An exposed β-strand poses an awkward recognition problem. Its backbone offers hydrogen bonds that almost any other strand could accept, while its side chains, here a mixture of acidic, polar and aromatic groups, lie largely open to water. Near this strand is a helical patch carrying arginines and a phenylalanine, so a binder must deal with both signs of charge. The site belongs to an Activator of Hsp90 ATPase homologue 1/2-like C-terminal domain-containing protein from an unclassified Pseudonocardia.

Target sequence: MVSTAHAAATVMDAPASAAFELLRDPAMHRHFDGSAVVGEPTTAEILSGVGQVFTMNMTYIDGDTVEHYLSDNILTMFDLNRTIAWTTAVHGGSPLGWTWRYDLAPTGDGTQVRLTYDWSDAPAATIRRFGVPLVGPDRLAESLRLLAALCASAQ

The starting design is an 89-residue minibinder: SILIREYMKSLFKALDEIAGKGWKVEKLERTHKDGKVELVVTVVSKKDKKAPPKKIRMLFKVPVEQTDEDFIRIYKEAKEEFKKGVKKL

Backbone model:
């Protein structure tokens, strides 16, 4: 069986709204990006609905090689305080076939947060071209740890 | 099309071979902005640890899509640019 998704989950001691306000603010993404590739957005907009595009400055470092590029992210789900998801494209291009999704569920002690990275729609040629999956489950778990830390410091 | 990260690794190795004895590639940097791609290569001397190293920077404009043809062109151009850079020092 070939995997087409990675996921991680955690429970944080904060309301879902605290996490969602960080998730909907592209300027905050670099502070909880577990891959350390995501930089600042090209525009300062708060996300509010499906179809909105946010373009991110990206820096990928592998030893002594460095790549600087832009990615476009198109919102595909936006359910306030519950779900936010987007698909990624090369800047100015079409979606590549992978998505990032956060799901938030209140618990008795806080909020369960799940992050899903799904590449089931990526064509074989795209997988080879970009080296999909771009990150493993440990990087998703790191993103959730950083997100939880930001939420805790804001309380 | 060639996977960008495999292209970068292969090009780094080839450029390091051009640098030869006494020099090494310190960084290979690819920037994709406004539909244009630039490569910046920084080569540094391996010399005396008591003296600051000498650096040579080379800039190449490249297509958005990486190909074997482009790889060969950059390799040839870097060979010539490195010789010029060393001579200026």
């Amino acid at each position: 069986m070939v995997s087409t998704a990675h996921a991680a989950a955690t429970v944080m001691d904060a309301p879902a709204s605290a996490a969602f306000e960080l998730l909907r603010d592209p300027a905050m993404h670099r502070h909880f990006d577990g891959s350390a590739v995501v930089g600042e957005p090209t525009t300062a907009e708060i996300l509010s609905g499906v179809g909105q595009v946010f373009t991110m400055n990206m820096t990928y470092i592998d030893g002594d090689t460095v790549e600087h590029y832009l990615s476009d992210n198109i919102l595909t789900m936006f359910d306030l305080n519950r779900t936010i998801a987007w698909t990624t494209a090369v800047h100015g291009g079409s979606p590549l076939g992978w998505t990032w999704r956060y799901d938030l569920a209140p618990t008795g002690d806080g909020t369960q947060v799940r992050l899903t990275y799904d590449w089931s729609d990526a064509p074989a040629a795209t997988i080879r071209r970009f080296g999909v999956p771009l990150v493993g489950p440990d990087r998703l778990a790191e993103s959730l740890r950083l997100l939880a830390a930001l939420c805790a410091s804001a309380q | 099309s060639i996977l960008i990260r495999e292209y970068m690794k292969s090009l780094f190795k080839a450029l390091d071979e051009i640098a030869g004895k006494g020099w090494k590639v310190e960084k290979l940097e690819r920037t994709h902005k406004d539909g244009k791609v630039e490569l910046v290569v920084t080569v540094v001397s391996k010399k005396d640890k008591k003296a600051p190293p000498k650096k040579i920077r080379m800039l190449f404009k490249v297509p958005v899509e990486q190909t074997d043809e482009d790889f060969i062109r950059i390799y040839k151009e870097a060979k010539e640019e490195f010789k010029k850079g060393v001579k200026k020092l």

All structures here are computed, and every statement about binding is a prediction drawn from a modelled interface, with nothing measured.

At the outset, the binder's first strand pairs with the target's, with Leu28, Arg30 and His32 making backbone hydrogen bonds to target Asp64, Val66 and His68. The binder's first helix lies alongside, presenting Arg5, Met8, Lys9 and Phe12. Binder Leu3 and Glu65 reach the target's helical patch at Arg129. Each round is compared with the baseline, the best design up to that point.

The first round, M8V+F12H, makes the modelled interaction stronger. Both replacements lie in the binder's first helix. Met8 rests against target Thr65, and Phe12 against Asp64 and Thr65, whereas Val8 only grazes that pair and His12 only grazes Asp64. The pose shifts: binder Arg5 leaves target Tyr60 and Glu67 and takes over the salt bridge to Asp62 from Lys9, while binder Glu65 engages target Gly93 and the backbone of Ser94. The gain may come from this reseating, but the round cannot assign it to either replacement. The pair becomes the baseline.

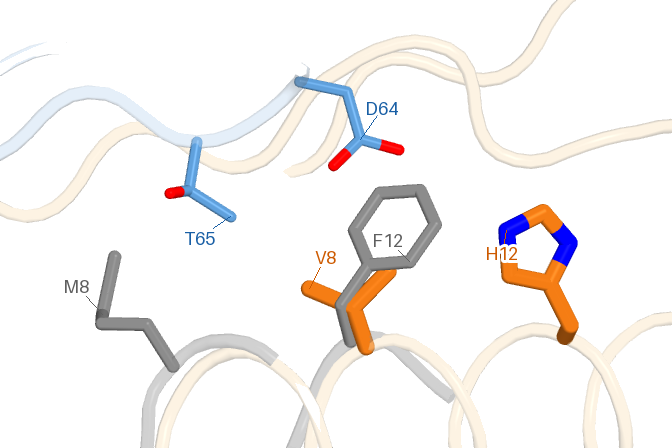
M8V+F12H near target Asp64 and Thr65, with the old binder laid onto the new pose, old side chains in gray, new ones in orange and target residues in blue. The close-ups each come from a single predicted structure, whose polar contacts are dashed; the text goes by what most predictions agree on, which may be fewer bonds.

With L3N+H32L, the modelled interaction becomes much weaker. In this baseline, binder position 3 has no lasting hold on the target as either leucine or asparagine, and Leu32 keeps the backbone hydrogen bond that His32 makes to target His68. Elsewhere, binder Arg30 gains a salt bridge to target Glu67, but binder Glu29 no longer leans on His68 and binder Asp68 loses its salt bridge to target Arg129. Contacts at the replaced positions do not explain the decline, and the pair is dropped.

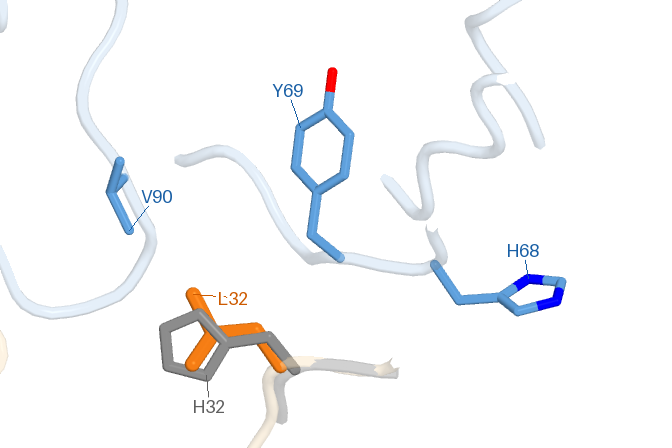
The H32L replacement, shown with target His68, Tyr69 and Val90.

L3N alone also leaves the modelled interaction much weaker, and no reliable pose emerges. This replacement in the binder's N-terminal loop is therefore enough to do damage in the present baseline. Leucine may help organize the terminus in a way that polar asparagine cannot, although the contacts offer no evidence for this. Leu3 stays.

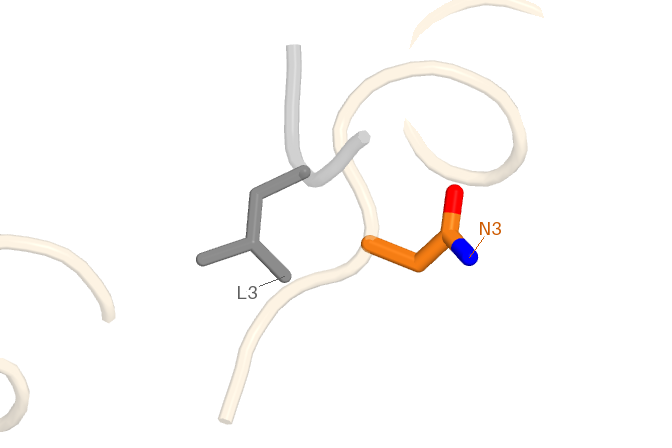
L3N, with the variant laid onto the earlier design's pose and no target residue close enough to draw.

Shortening an acid in the binder's first strand, E29D, weakens the modelled interaction. Glu29 lies against target Val66 and His68 and hydrogen-bonds to the histidine. Asp29 keeps the hydrogen bond but loses the packing, and the salt bridge from binder Asp68 to target Arg129 also disappears. Since the charge is unchanged, glutamate's extra methylene probably matters for reach and for covering the neighbouring strand. The baseline retains Glu29.

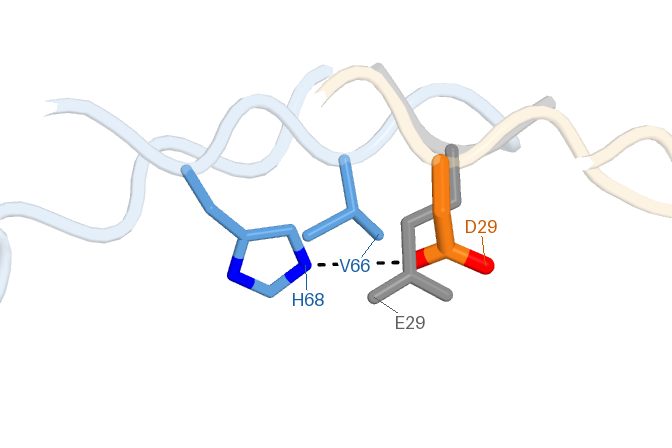
E29D beside target Val66 and His68.

The next replacement, R30Y, weakens the modelled interaction sharply. Binder Arg30 sits in the middle of the paired strand, bonded through its backbone to target Val66 and His68, and the tyrosine variant has no dependable pose. Tyrosine can make the same backbone bonds in principle, so the side chain is the likely cause. A flexible cation may suit the surroundings of target Glu67 better than a rigid ring does. Arginine is kept.

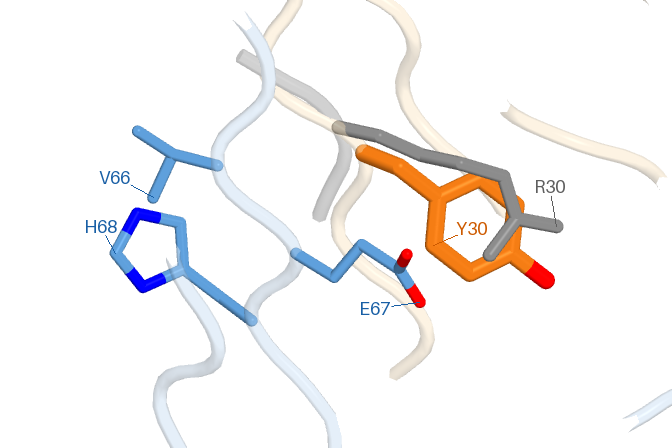
R30Y with target Val66, Glu67 and His68.

Q66E+F71L leaves the modelled interaction essentially unchanged. Gln66, in a binder loop, has a hydrogen bond involving the backbone with target Arg129, whereas Glu66 only brushes that residue. Position 71, in the binder's second helix, makes no persistent contact before or after, and binder Glu29 loses its packing against target His68. An acid placed near an arginine does not necessarily form a salt bridge, and the pair is not adopted.

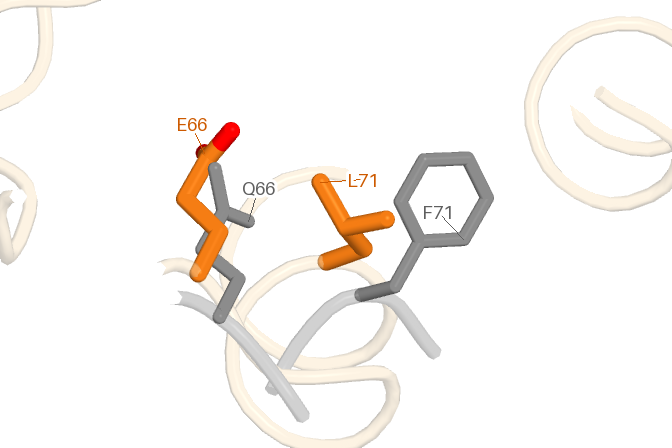
Q66E+F71L, with no target residue near enough to be drawn.

H12F, which restores the original residue, makes the modelled interaction much stronger. Where binder His12 only skims target Asp64, Phe12 settles against both Asp64 and Thr65. The larger, nonpolar ring plausibly covers this part of the target more completely. The binder's N-terminus also engages: Ile2 and Ile4 make hydrogen bonds through the backbone with target Arg129, and Leu3 meets Phe130. These gains accompany the loss of binder Arg5's salt bridge to target Asp62 and of Glu29's packing against His68.

This variant becomes the baseline, and it differs from the start only by M8V. The first round's gain can now be traced to the valine, with the histidine a handicap carried along beside it.

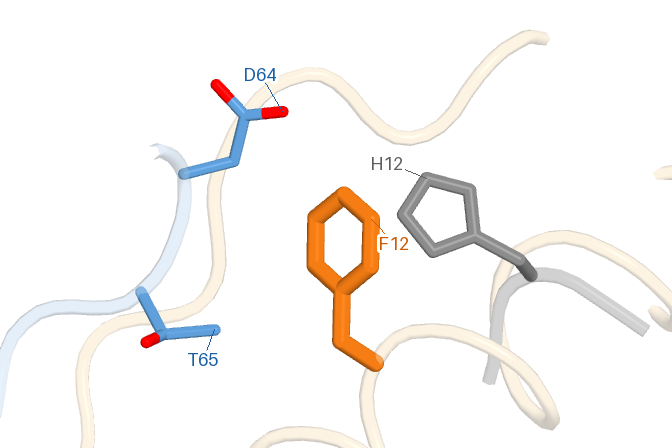
H12F at target Asp64 and Thr65, with the old binder laid onto the new pose.

Despite conserving charge, K9R gives a much weaker modelled interaction. Lys9, on the binder's first helix, lies against target Asp62 and forms a salt bridge with it. The variant adopts a different pose, in which Arg9 contacts target Met28 instead. The broad guanidinium group may fit poorly where lysine's compact ammonium group serves well, though the changed pose makes a local explanation uncertain. Lys9 remains.

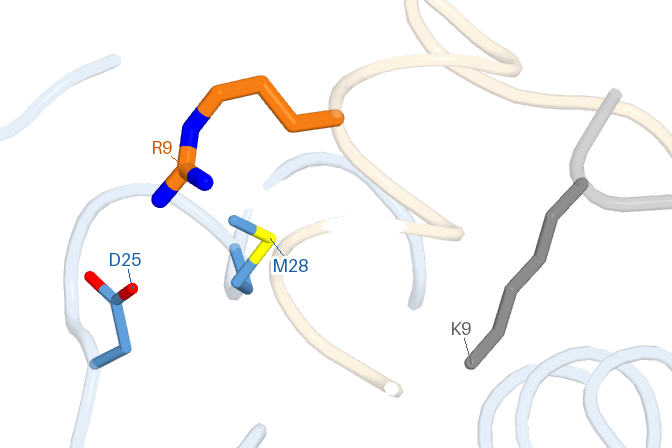
K9R with target Asp25 and Met28, the old binder being laid onto the new pose.

The modelled interaction is also far weaker after I2E+D68M. Binder Ile2 gives up its backbone hydrogen bond with target Arg129, and Glu2 makes only glancing contact with Arg128, Arg129 and Gly131. In the binder's second helix, neutral Met68 cannot reproduce Asp68's salt bridge to Arg129. Binder Ser1, Leu3 and Lys33 also lose their contacts with target Arg129, Phe130 and Tyr69, respectively. Both replacements loosen the hold on the same arginine, which probably explains the decline, but their shares cannot be separated. Neither is kept.

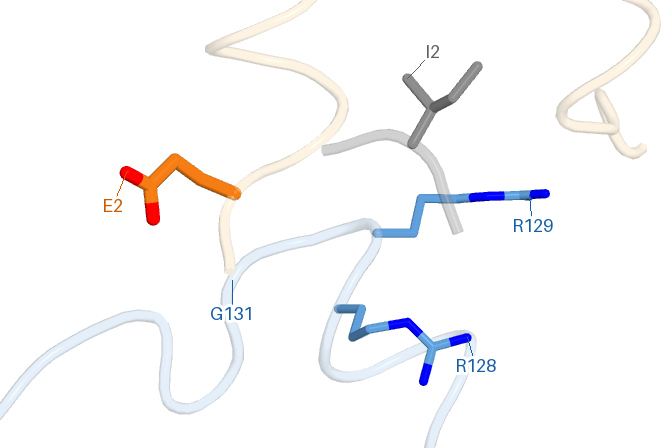
I2E near target Arg128, Arg129 and Gly131, with the old binder laid onto the new pose.

S1E+H32L makes no appreciable difference to the modelled interaction. Binder Ser1 touches target Arg129, while Glu1 extends to Ala125 and Arg128 as well, forming a salt bridge with Arg128. Leu32 again preserves the backbone bond to target His68, but its neighbour Lys33 lets go of target Asn57, Tyr69 and Leu70. Gains and losses may cancel, or these peripheral contacts may simply be worth little. The baseline stands.

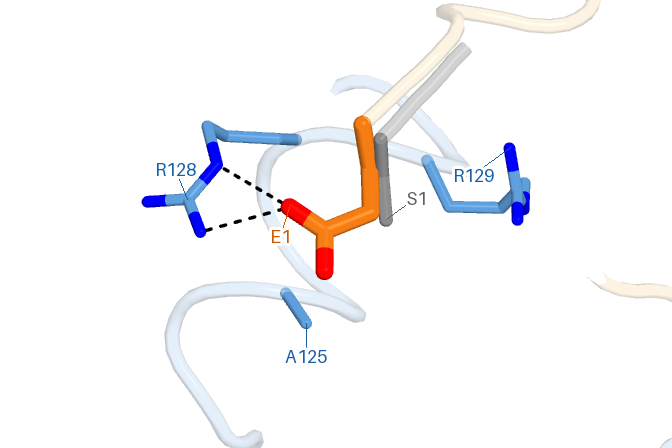
S1E alongside target Ala125, Arg128 and Arg129.

Tried on the current baseline, L3N leaves the modelled interaction about as strong as before. Binder Leu3's contact with target Phe130 is exchanged for a hydrogen bond from Asn3 to the backbone of Arg128. Binder Lys9 adds hydrogen bonds to target Thr65 and the backbone of Asp62. The same replacement was very costly with His12 present, which suggests that the Phe12 design is seated firmly enough to accommodate it. With no gain, it is not carried forward.

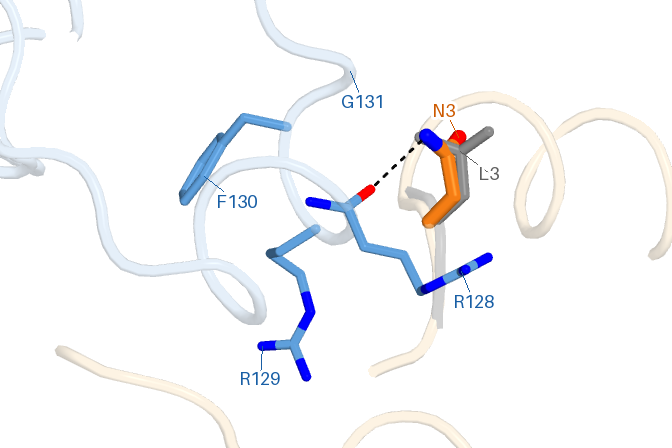
L3N with target Arg128, Arg129, Phe130 and Gly131.

S1Q+V8K yields a weaker modelled interaction. Binder Val8 fits against target Thr65 and Glu67, whereas Lys8 forms a salt bridge to Glu67 and leaves Thr65, which binder Leu28 now touches. At the terminus, Gln1 contacts target Ala125 in place of Arg129. Binder Ile2 loses its hydrogen bond with Arg129, and Lys33 its contact with target Tyr69. A preference for a compact side chain at position 8 would fit both this result and valine's advantage over methionine, but Gln1 may share the blame. The pair is set aside.

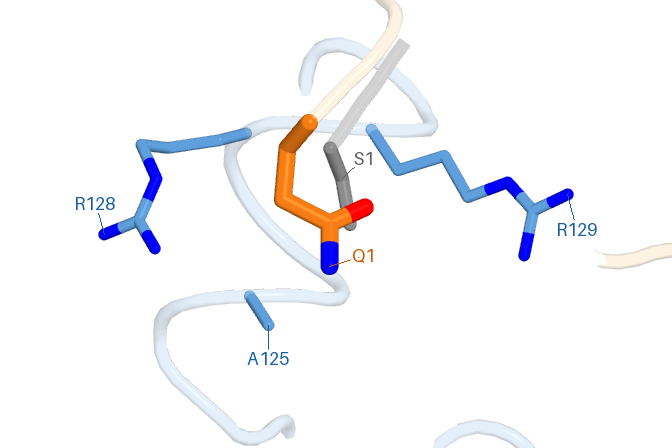
S1Q near target Ala125, Arg128 and Arg129.

The modelled interaction holds steady with K33G+K61P. Lys33, in the binder's first strand, hydrogen-bonds to target Asn57 and lies against Tyr69 and Leu70, and glycine gives up all of this. Position 61, in the binder's third strand, makes no sustained contact as lysine or proline. Unless the proline compensates indirectly, Lys33's contacts appear to contribute little. The baseline is unchanged.

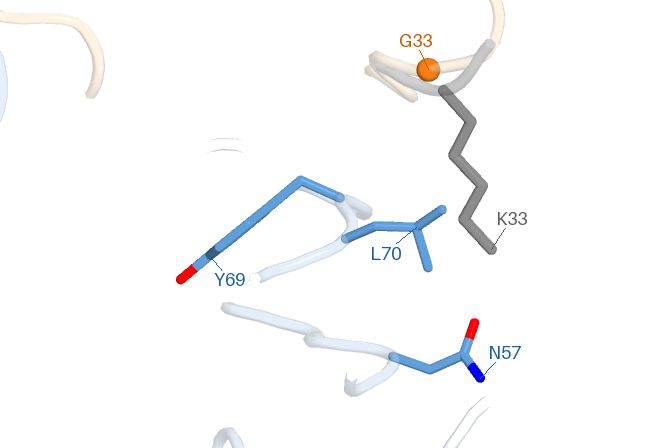
K33G with target Asn57, Tyr69 and Leu70.

I2K+R30W brings a large weakening of the modelled interaction. Binder Trp30 retains the backbone bonds to target Val66 and His68, but the N-terminus slips. Lys2 moves onto target Phe130 and Gly131, and Ser1 also reaches Phe130. Binder Leu3 leaves Phe130 and takes over the backbone bond to Arg129 from Ile4. A new positive charge near the target's arginines could cause this rearrangement, while the earlier tyrosine result casts suspicion on the ring at position 30. Either or both may be responsible, and both are discarded.

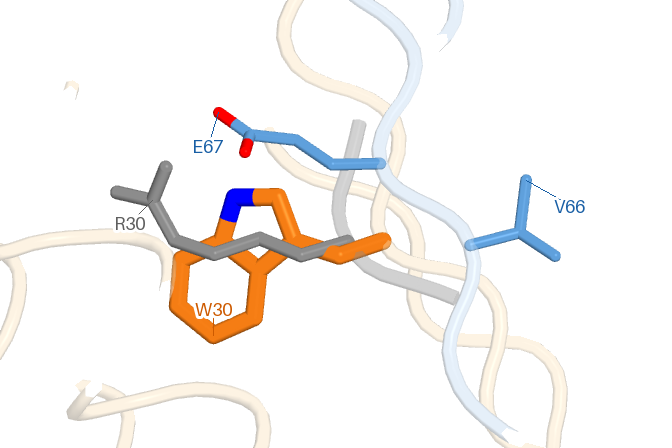
R30W beside target Val66 and Glu67.

R5S has little effect on the modelled interaction. Arg5, in the binder's first helix, lies against target Tyr60, while the short Ser5 makes only faint contact with Glu67. The arginine has already changed partners between poses, consistent with a mobile side chain that adds little. The baseline keeps Arg5.

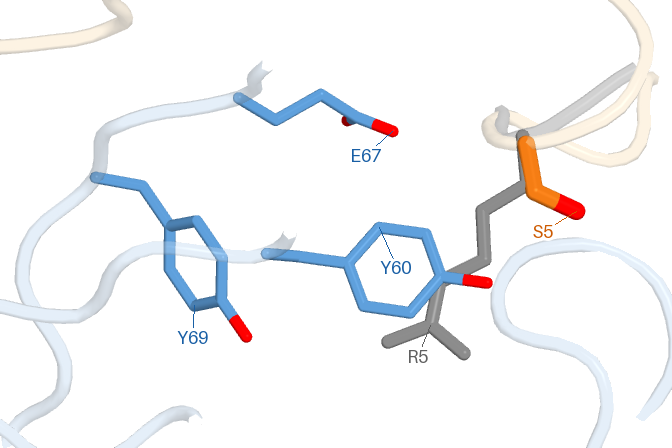
R5S with target Tyr60, Glu67 and Tyr69.

The best design overall is the one reached in the seventh round. It carries only M8V, has a confidently predicted interface, and shows a much stronger modelled interaction than the start.

Final sequence: SILIREYVKSLFKALDEIAGKGWKVEKLERTHKDGKVELVVTVVSKKDKKAPPKKIRMLFKVPVEQTDEDFIRIYKEAKEEFKKGVKKL

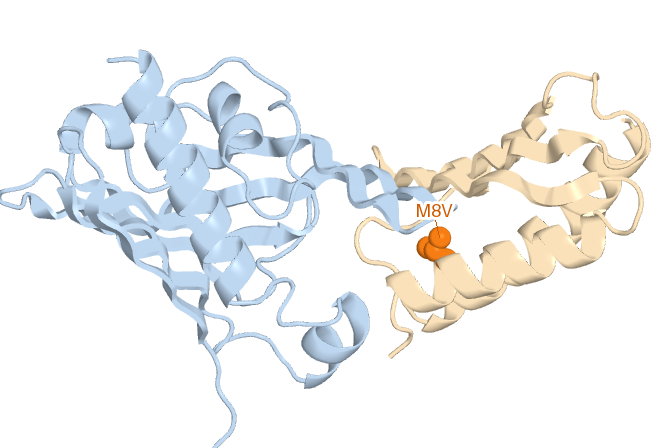
The whole final complex, with the target in pale blue, the binder in pale orange and the side chain that differs from the start as orange spheres.

For this target, the predictions favor a binder that pairs its backbone with target Asp64, Val66 and His68 through positions 28, 30 and 32, and covers the adjoining surface with a helix. That helix does best with a compact valine at 8 against target Thr65 and Glu67, a phenylalanine at 12 over Asp64 and Thr65, and a lysine at 9 for Asp62. On the binder's strand, glutamate is preferred to aspartate at 29, and arginine to an aromatic ring at 30. Target Arg129 provides a further anchor, held by the backbone around binder Ile2 and Ile4 and by the acid of binder Asp68, although the evidence for these comes mainly from paired replacements.

The predictions argue against histidine at binder position 12, arginine at 9 and tyrosine at 30, and more tentatively against a charge at 2 or 8 or the removal of the acid at 68. Binder positions 5 and 33 appear tolerant, and position 3 accepts asparagine only in the design with Phe12. Added salt bridges bring no predicted benefit in themselves, and the favored designs are those that keep the helix, the paired strand and the hold on Arg129 seated together.